# Reshaping a two-helix minibinder against a phage tail protein

The starting design was a 74-residue minibinder whose two helices lay against a largely helical surface of a phage tail protein.

Target sequence: MANVKFLIKNEKSQDIQKTNKGITTKDYRDYLILNEALSSELSEVEKLDKQLEFTASLFEDLEVEELLKYTDMADIFAVFADIYAHLVGDVDPKEKNKAK

Starting design: MSIEERIELAGLIYYIFNTIANDAIATVRKLIRENGGDEDLKKILKIVKEIKEEVERELEEIIRELVRKLREEQ

Predicted complex (target, then binder):
Amino acid sequence: MANVKFLIKNEKSQDIQKTNKGITTKDYRDYLILNEALSSELSEVEKLDKQLEFTASLFEDLEVEELLKYTDMADIFAVFADIYAHLVGDVDPKEKNKAK
Amino acid sequence: MSIEERIELAGLIYYIFNTIANDAIATVRKLIRENGGDEDLKKILKIVKEIKEEVERELEEIIRELVRKLREEQ
């Protein structure tokens, strides 16, 4: 029961509904790795690329190229926010502590 | 506000805070490296990390409860 609906634009500027493939322990671990990268001295481009890669990894049929081409910056930040909310909403606090 | 709208708002606030906190940590880490491991900057880093942990824990608890309520309505 971890499916979340997201609206992502396609090449025709149409909203396409995407459903995530479910949040696994690996996904939560990757989120922690992402947070460490986002708090590091990496460049802003590198940090953005890592956020895009993480976001795409949560869906079967979404690639970074689609996000880059068809979603403007305001929409992509909203997507990141939705991803974060559903990720933390699905994670058991005990598993969060184990992944440290 | 609906439960869905509350989740959207809480998620946005969480994302904004997470971004600001991570940028602050990155900035202090850079300053520590540039200043020879300055001990005062290390204390500041510890404080920023503690604030990030505490605030995110509170927001995550709120989001988790809202998601639970939404799933109960479905």

On the binder's first helix, Tyr14 and Tyr15 met an aromatic region around the target's Tyr31, Phe80 and Tyr84, while Arg29 and Arg33 paired with the target's Glu36 and Glu41. The second helix crossed the target's Ala85, Val88 and Gly89. All structures and binding outcomes here came from computation, and none was measured. Each mutant was built from the current lead, the best design up to that point, and compared with it.

## Y14M, D23I, E53D and E60R

These four replacements were predicted to impair binding severely, and the starting design was kept. The model could not place the mutant reliably. Binder Tyr14 had hydrogen-bonded to the target's Tyr31, and binder Glu60 had paired with the target's Lys96. Methionine lacks that hydroxyl and arginine reverses that charge, but neither could be blamed individually.

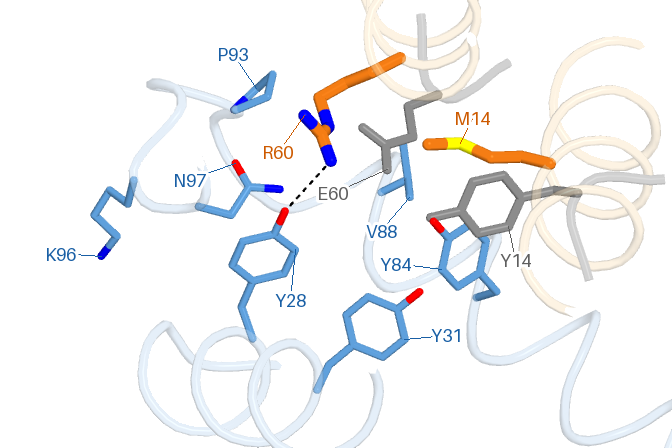
Y14M and E60R near the target's Tyr31, Tyr84, Val88 and Lys96, with old side chains gray, new ones orange and target residues blue. Each close-up shows one of several predicted models, with close polar atoms joined by dashes; some don't hold up in repeat predictions, and the text doesn't count them.

## N18Q

N18Q brought a predicted gain and became the current lead. On the first helix, Asn18 had hydrogen-bonded to the target's Asn35 and rested against Tyr84. Glutamine, one carbon longer, bonded to the target's Tyr31 instead, while binder Glu56 picked up Asn35. The extra reach probably allowed a better arrangement of polar partners, although binder Tyr14 and Ala26 lost some packing.

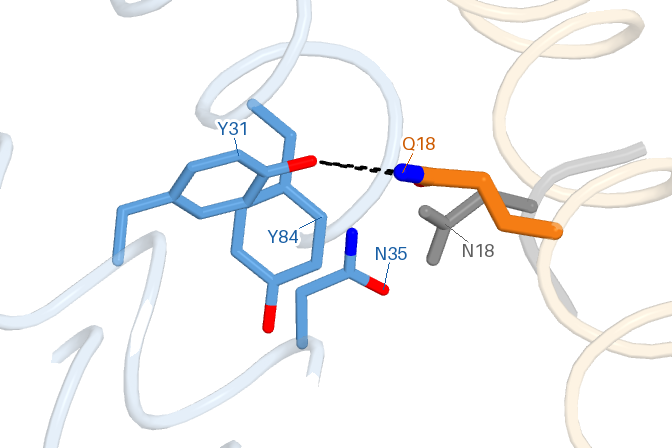
N18Q with the target's Tyr31, Asn35 and Tyr84.

## Q18Y and R29Y

This pair was far inferior by the score and was discarded. Binder Tyr18 traded the hydrogen bond to the target's Tyr31 for one to Asn35 and packed broadly. Binder Tyr29, however, only grazed the target, where arginine had made a salt bridge to Glu36 and hydrogen bonds to Ser39. Losing that polar anchor was a plausible cause, though the replacements were not separated.

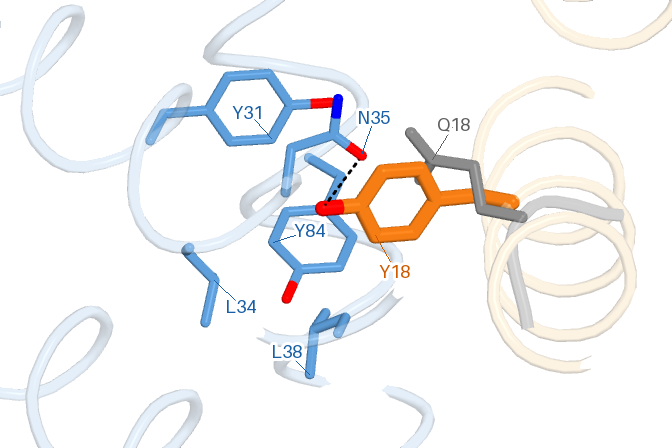
Q18Y among the target's Tyr31, Leu34, Asn35, Leu38 and Tyr84.

## K52L

K52L was predicted to destabilize the complex greatly, so lysine stayed. From the second helix, Lys52 had donated a hydrogen bond to the target's Asn35, which a leucine side chain cannot do. That suggested a need for a polar group here, but the mutant had no dependable binding geometry to inspect.

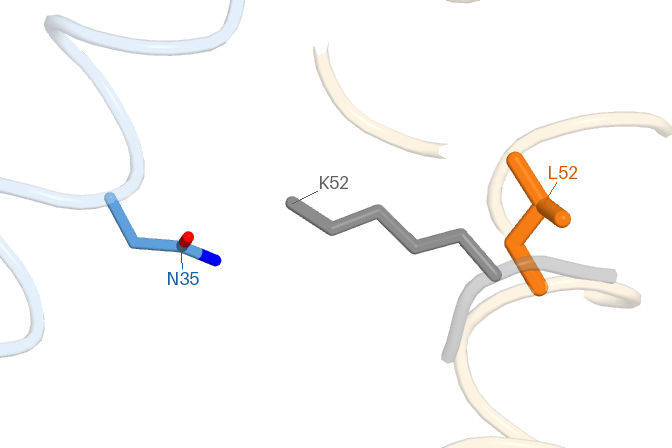
K52L beside the target's Asn35.

## Y15L

With Y15L the binder was less likely to bind, by the model, and the current lead stood. Binder Leu15 still touched the target's Phe77, Phe80, Ala81 and Tyr84, but tyrosine's hydrogen bond to Gln51 was gone. The cost could have come from the missing hydroxyl or from losing a flat ring among aromatic neighbours.

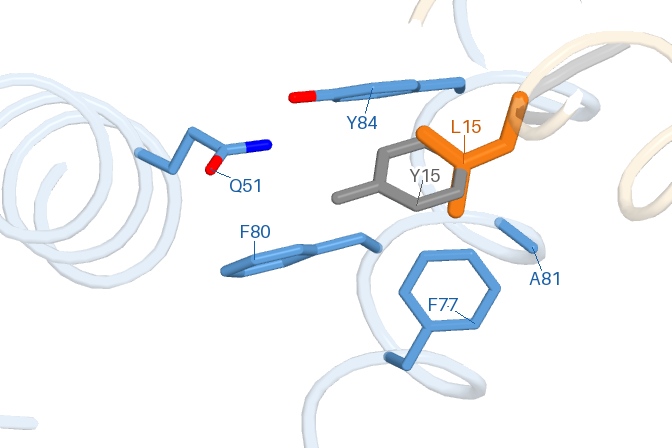
Y15L with the target's Gln51, Phe77, Phe80, Ala81 and Tyr84.

## I63W

I63W produced a large predicted loss and was dropped. Ile63, on the second helix, had fitted against the target's Ala85 and Val88. Tryptophan kept only Val88, and binder Tyr14 lost its hydrogen bond to the target's Tyr31. The bulky ring probably did not fit and disturbed its surroundings.

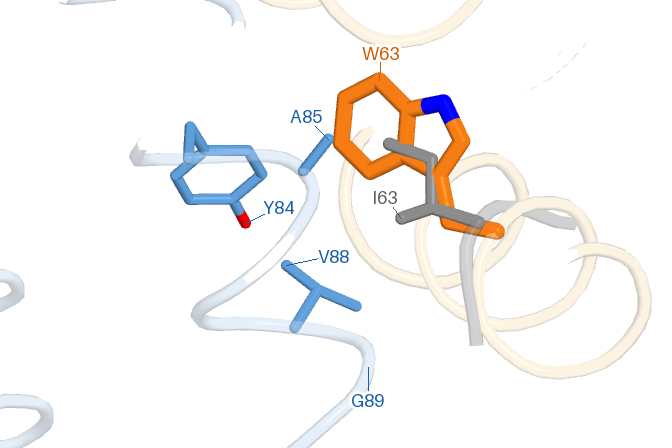
I63W near the target's Tyr84, Ala85, Val88 and Gly89.

## I7R, G11D, A26Q and K30S

This mutant was much less likely to bind, by the model, and was set aside. No reliable complex emerged. Binder Gly11 had lain near the target's Ala81 and Ala85, and binder Ala26 had shared a backbone hydrogen bond with the target's Ser39. Larger side chains might have crowded either approach, but the cause remained unresolved.

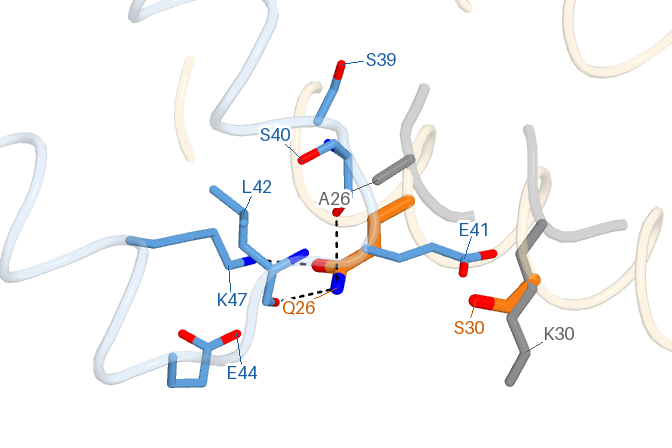
A26Q and K30S near the target's Ser39, Ser40, Glu41, Glu44 and Lys47.

## V28T and V67F

Together these were predicted to improve binding, and both entered the current lead. Binder position 28 made no lasting contact as either residue. On the second helix, Val67 had reached only the target's Gly89, whereas phenylalanine also covered Ala2, Ala85 and His86. Alanine and glycine leave room for a ring, so this packing was the likelier contributor, even though binder Arg71 exchanged its salt bridge with the target's Asp90 for a hydrogen bond to the Gly89 backbone.

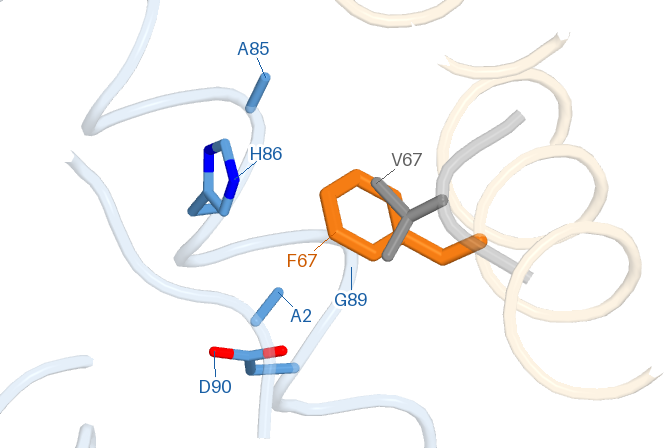
V67F with the target's Ala2, Ala85, His86, Gly89 and Asp90.

## E8K, Y15F, A26S and E39P

This combination was superior by the score and became the current lead. Binder Lys8 formed a salt bridge with the target's Asp82, where glutamate had found no partner. Binder Ser26, with its small hydroxyl side chain, hydrogen-bonded to the target's Lys47 and to the backbone of Leu38, Ser39 and Ser40. Binder Pro39, like the glutamate before it, stayed off the interface.

Binder Phe15 kept the hydrophobic contacts but lost the bond to the target's Gln51. Set beside Y15L, this suggested that the ring mattered more than the hydroxyl, although the other replacements could have masked a cost.

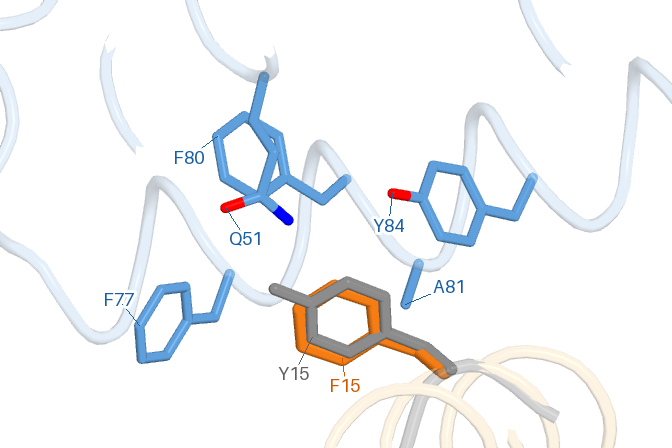
Y15F with the target's Gln51, Phe77, Phe80, Ala81 and Tyr84.

## K8E, S26A, P39E and F67V

Restoring these four original residues was predicted to impair binding sharply, and the current lead was retained. The salt bridge to the target's Asp82 vanished, binder Ala26 kept only a backbone bond and packing with the target's Ser39, and binder Val67 reached just Gly89. Binder Arg71 regained the target's Asp90, apparently without making up the difference. The result supported the removed residues as a group.

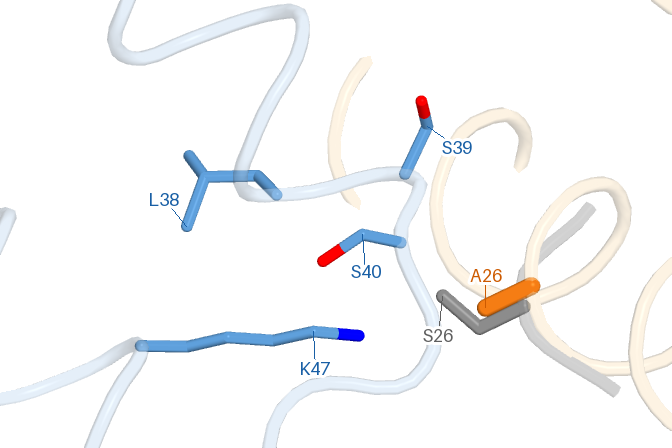
S26A beside the target's Leu38, Ser39, Ser40 and Lys47.

## L9I

L9I left predicted binding about the same and was not adopted. Neither side chain at this first-helix position engaged the target consistently, so exchanging similar hydrophobic residues probably had little to affect.

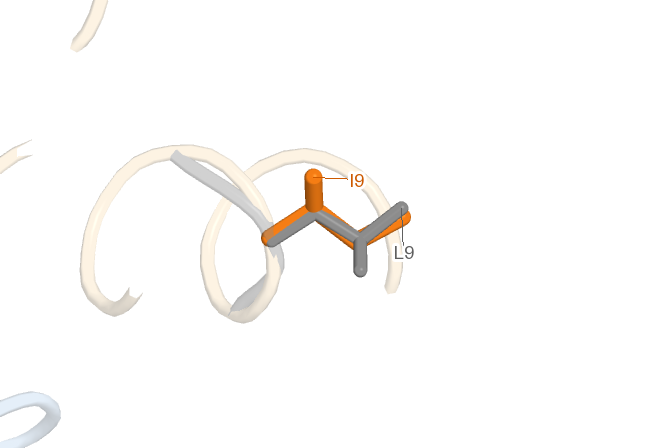
L9I, with no target residue close enough to be drawn.

## K43R

K43R was roughly level by the score, and lysine was kept. The replacement preserved a positive charge on the second helix, where neither residue had a regular partner on the target.

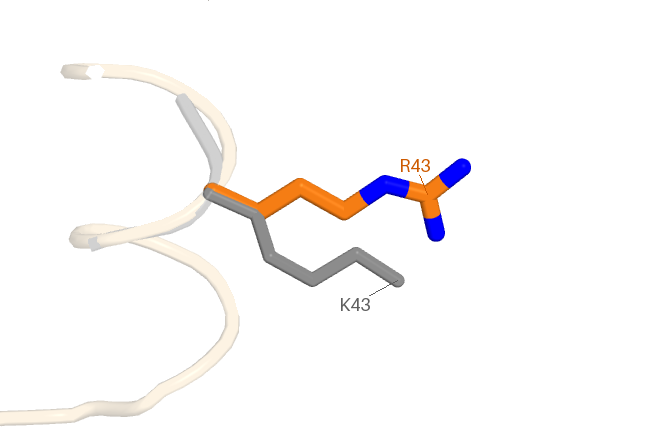
K43R, with no target residue near enough to be shown.

## K30E, E60K, R64H and L70Y

This set gave a predicted loss and was not carried forward. Binder positions 30 and 70 remained marginal, and Lys60 still touched the target's Val88. Binder His64 gave up arginine's contact with Val88 but touched Val91 and bonded to the Gly89 backbone, while binder Arg68 lost its salt bridge to the target's Asp92. The rearrangement along this loop may have been the cost.

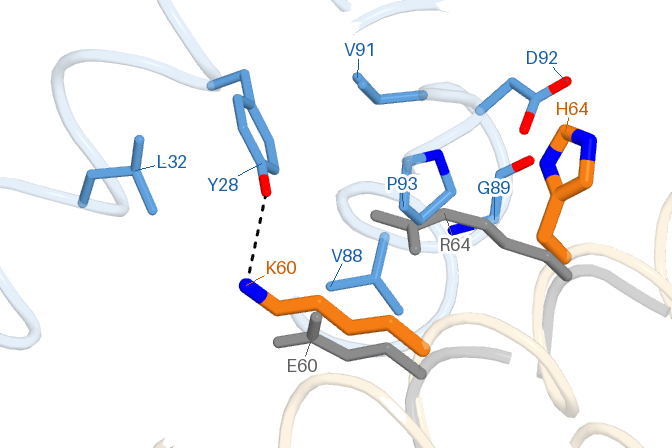
R64H and E60K near the target's Val88, Gly89, Val91, Asp92 and Pro93.

## L70I

L70I made no appreciable difference to predicted binding, so the current lead stayed. Binder Leu70 had only brushed the target's Met1, and isoleucine lost that touch. Binder Leu12 also slipped off the target's Ala81, suggesting that neither contact carried much weight.

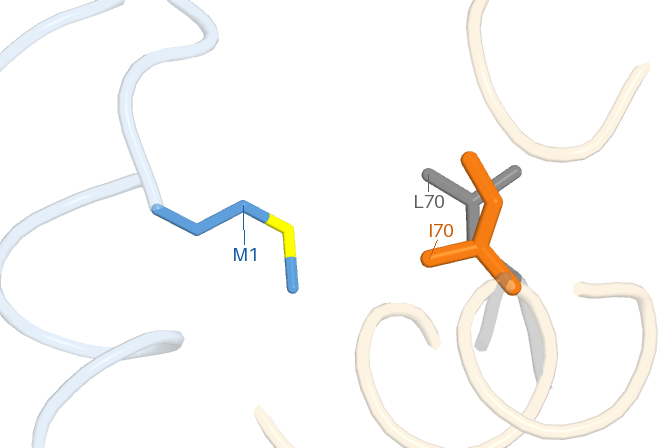
L70I near the target's Met1.

## F67I and L70P

These replacements were predicted to destabilize the complex markedly and were rejected. Binder Ile67 kept the target's Gly89 but lost Ala85 and His86, and binder Arg68 again parted from the target's Asp92. Proline, which lacks a backbone amide hydrogen, may also have distorted the end of the second helix. Either effect could have contributed.

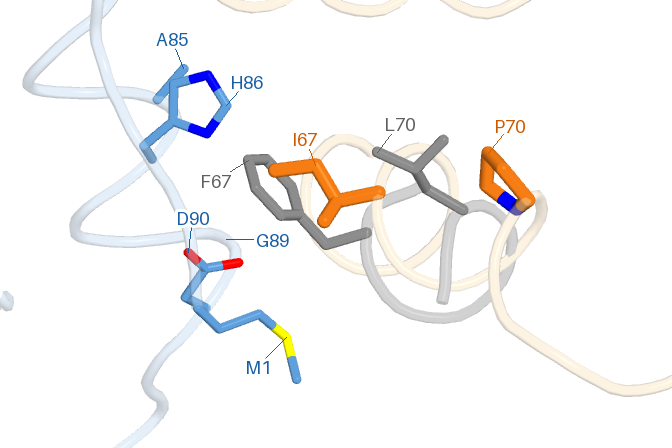
F67I and L70P with the target's Met1, Ala85, His86, Gly89 and Asp90.

## N22D and I25K

This mutant was far inferior by the score and was discarded. Binder Asp22 stayed against the target's Leu38 and Ser39 but lost asparagine's hydrogen bond to Asn35. Binder Lys25 touched Ser39 as isoleucine had, and binder Ser26 lost its bond to the Leu38 backbone. Placing charges in this close-fitting patch probably cost solvation without supplying salt bridges in return.

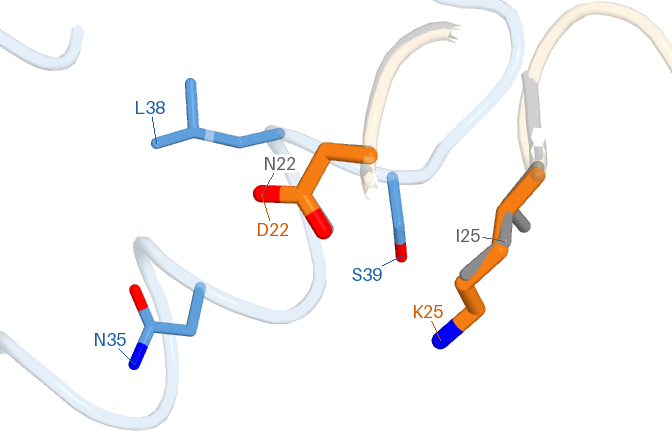
N22D and I25K beside the target's Asn35, Leu38 and Ser39.

## K30E

Alone, K30E was about neutral for predicted binding and was not retained. Both binder side chains only skimmed the target's Glu41, which probably explained why reversing the charge mattered so little. The earlier loss involving K30E therefore more likely came from its companion replacements.

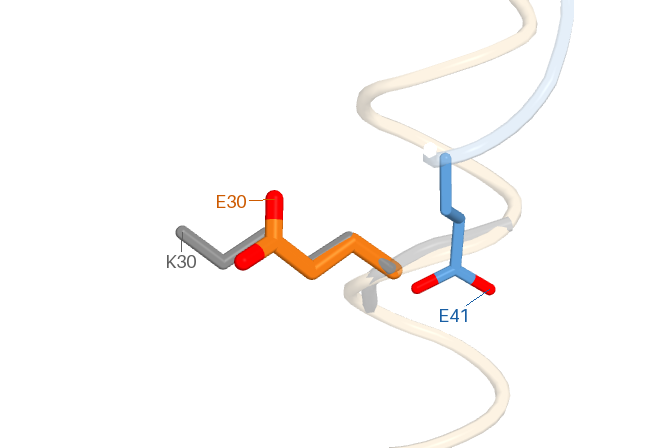
K30E near the target's Glu41.

## F67M

F67M was predicted to impair binding, and phenylalanine stayed. Binder Met67 held the target's His86 and Gly89 but lost Ala85, while binder Arg64 shifted away from Val88 and Asp92. This single replacement supported the inference that a broad ring covered the patch better than an aliphatic chain.

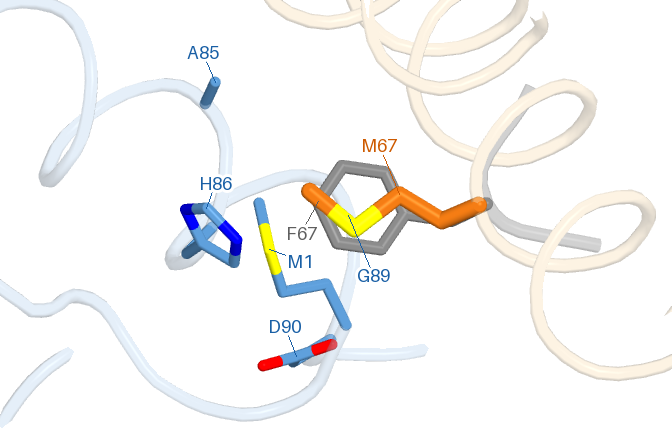
F67M with the target's Met1, Ala85, His86, Gly89 and Asp90.

## What the predictions favored

The best design carried E8K, Y15F, N18Q, A26S, V28T, E39P and V67F. It was far superior to the start by the score, and its interface was modelled with confidence.

Final design: MSIEERIKLAGLIYFIFQTIANDAISTTRKLIRENGGDPDLKKILKIVKEIKEEVERELEEIIRELFRKLREEQ

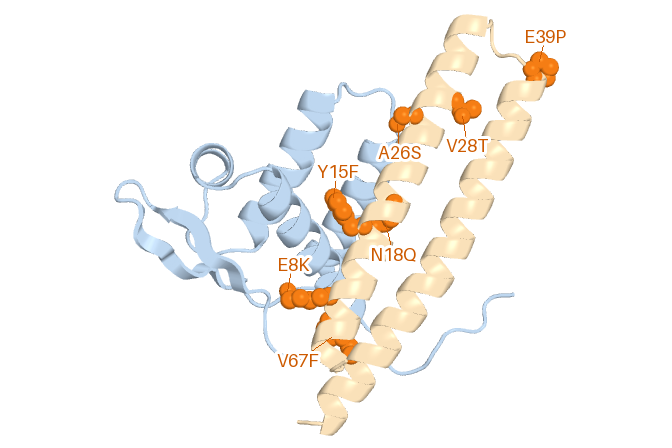
The whole final complex, with the target pale blue, the binder pale orange and side chains that differ from the start as orange spheres.

The predictions favored aromatic rings at binder position 15, against the target's Phe77, Phe80 and Tyr84, and at position 67, over the target's Ala85, His86 and Gly89. Between them, position 63 suited compact isoleucine. Around the target's Tyr31 and Asn35, they favored hydrogen-bonding side chains, notably binder Gln18 and Lys52.

With evidence only from combined replacements, they also favored keeping binder Tyr14 and Asn22, a small hydroxyl at 26 beside the target's Leu38 to Ser40, and positive charges at 8 and 29 facing the target's Asp82 and Glu36. Binder positions 9, 30, 43 and 70 tolerated the single replacements tried.

The changes to avoid, by these predictions, were aliphatic residues at binder positions 15 and 67, tryptophan at 63 and leucine at 52, and, less certainly, new charges at 22 and 25 or proline at 70.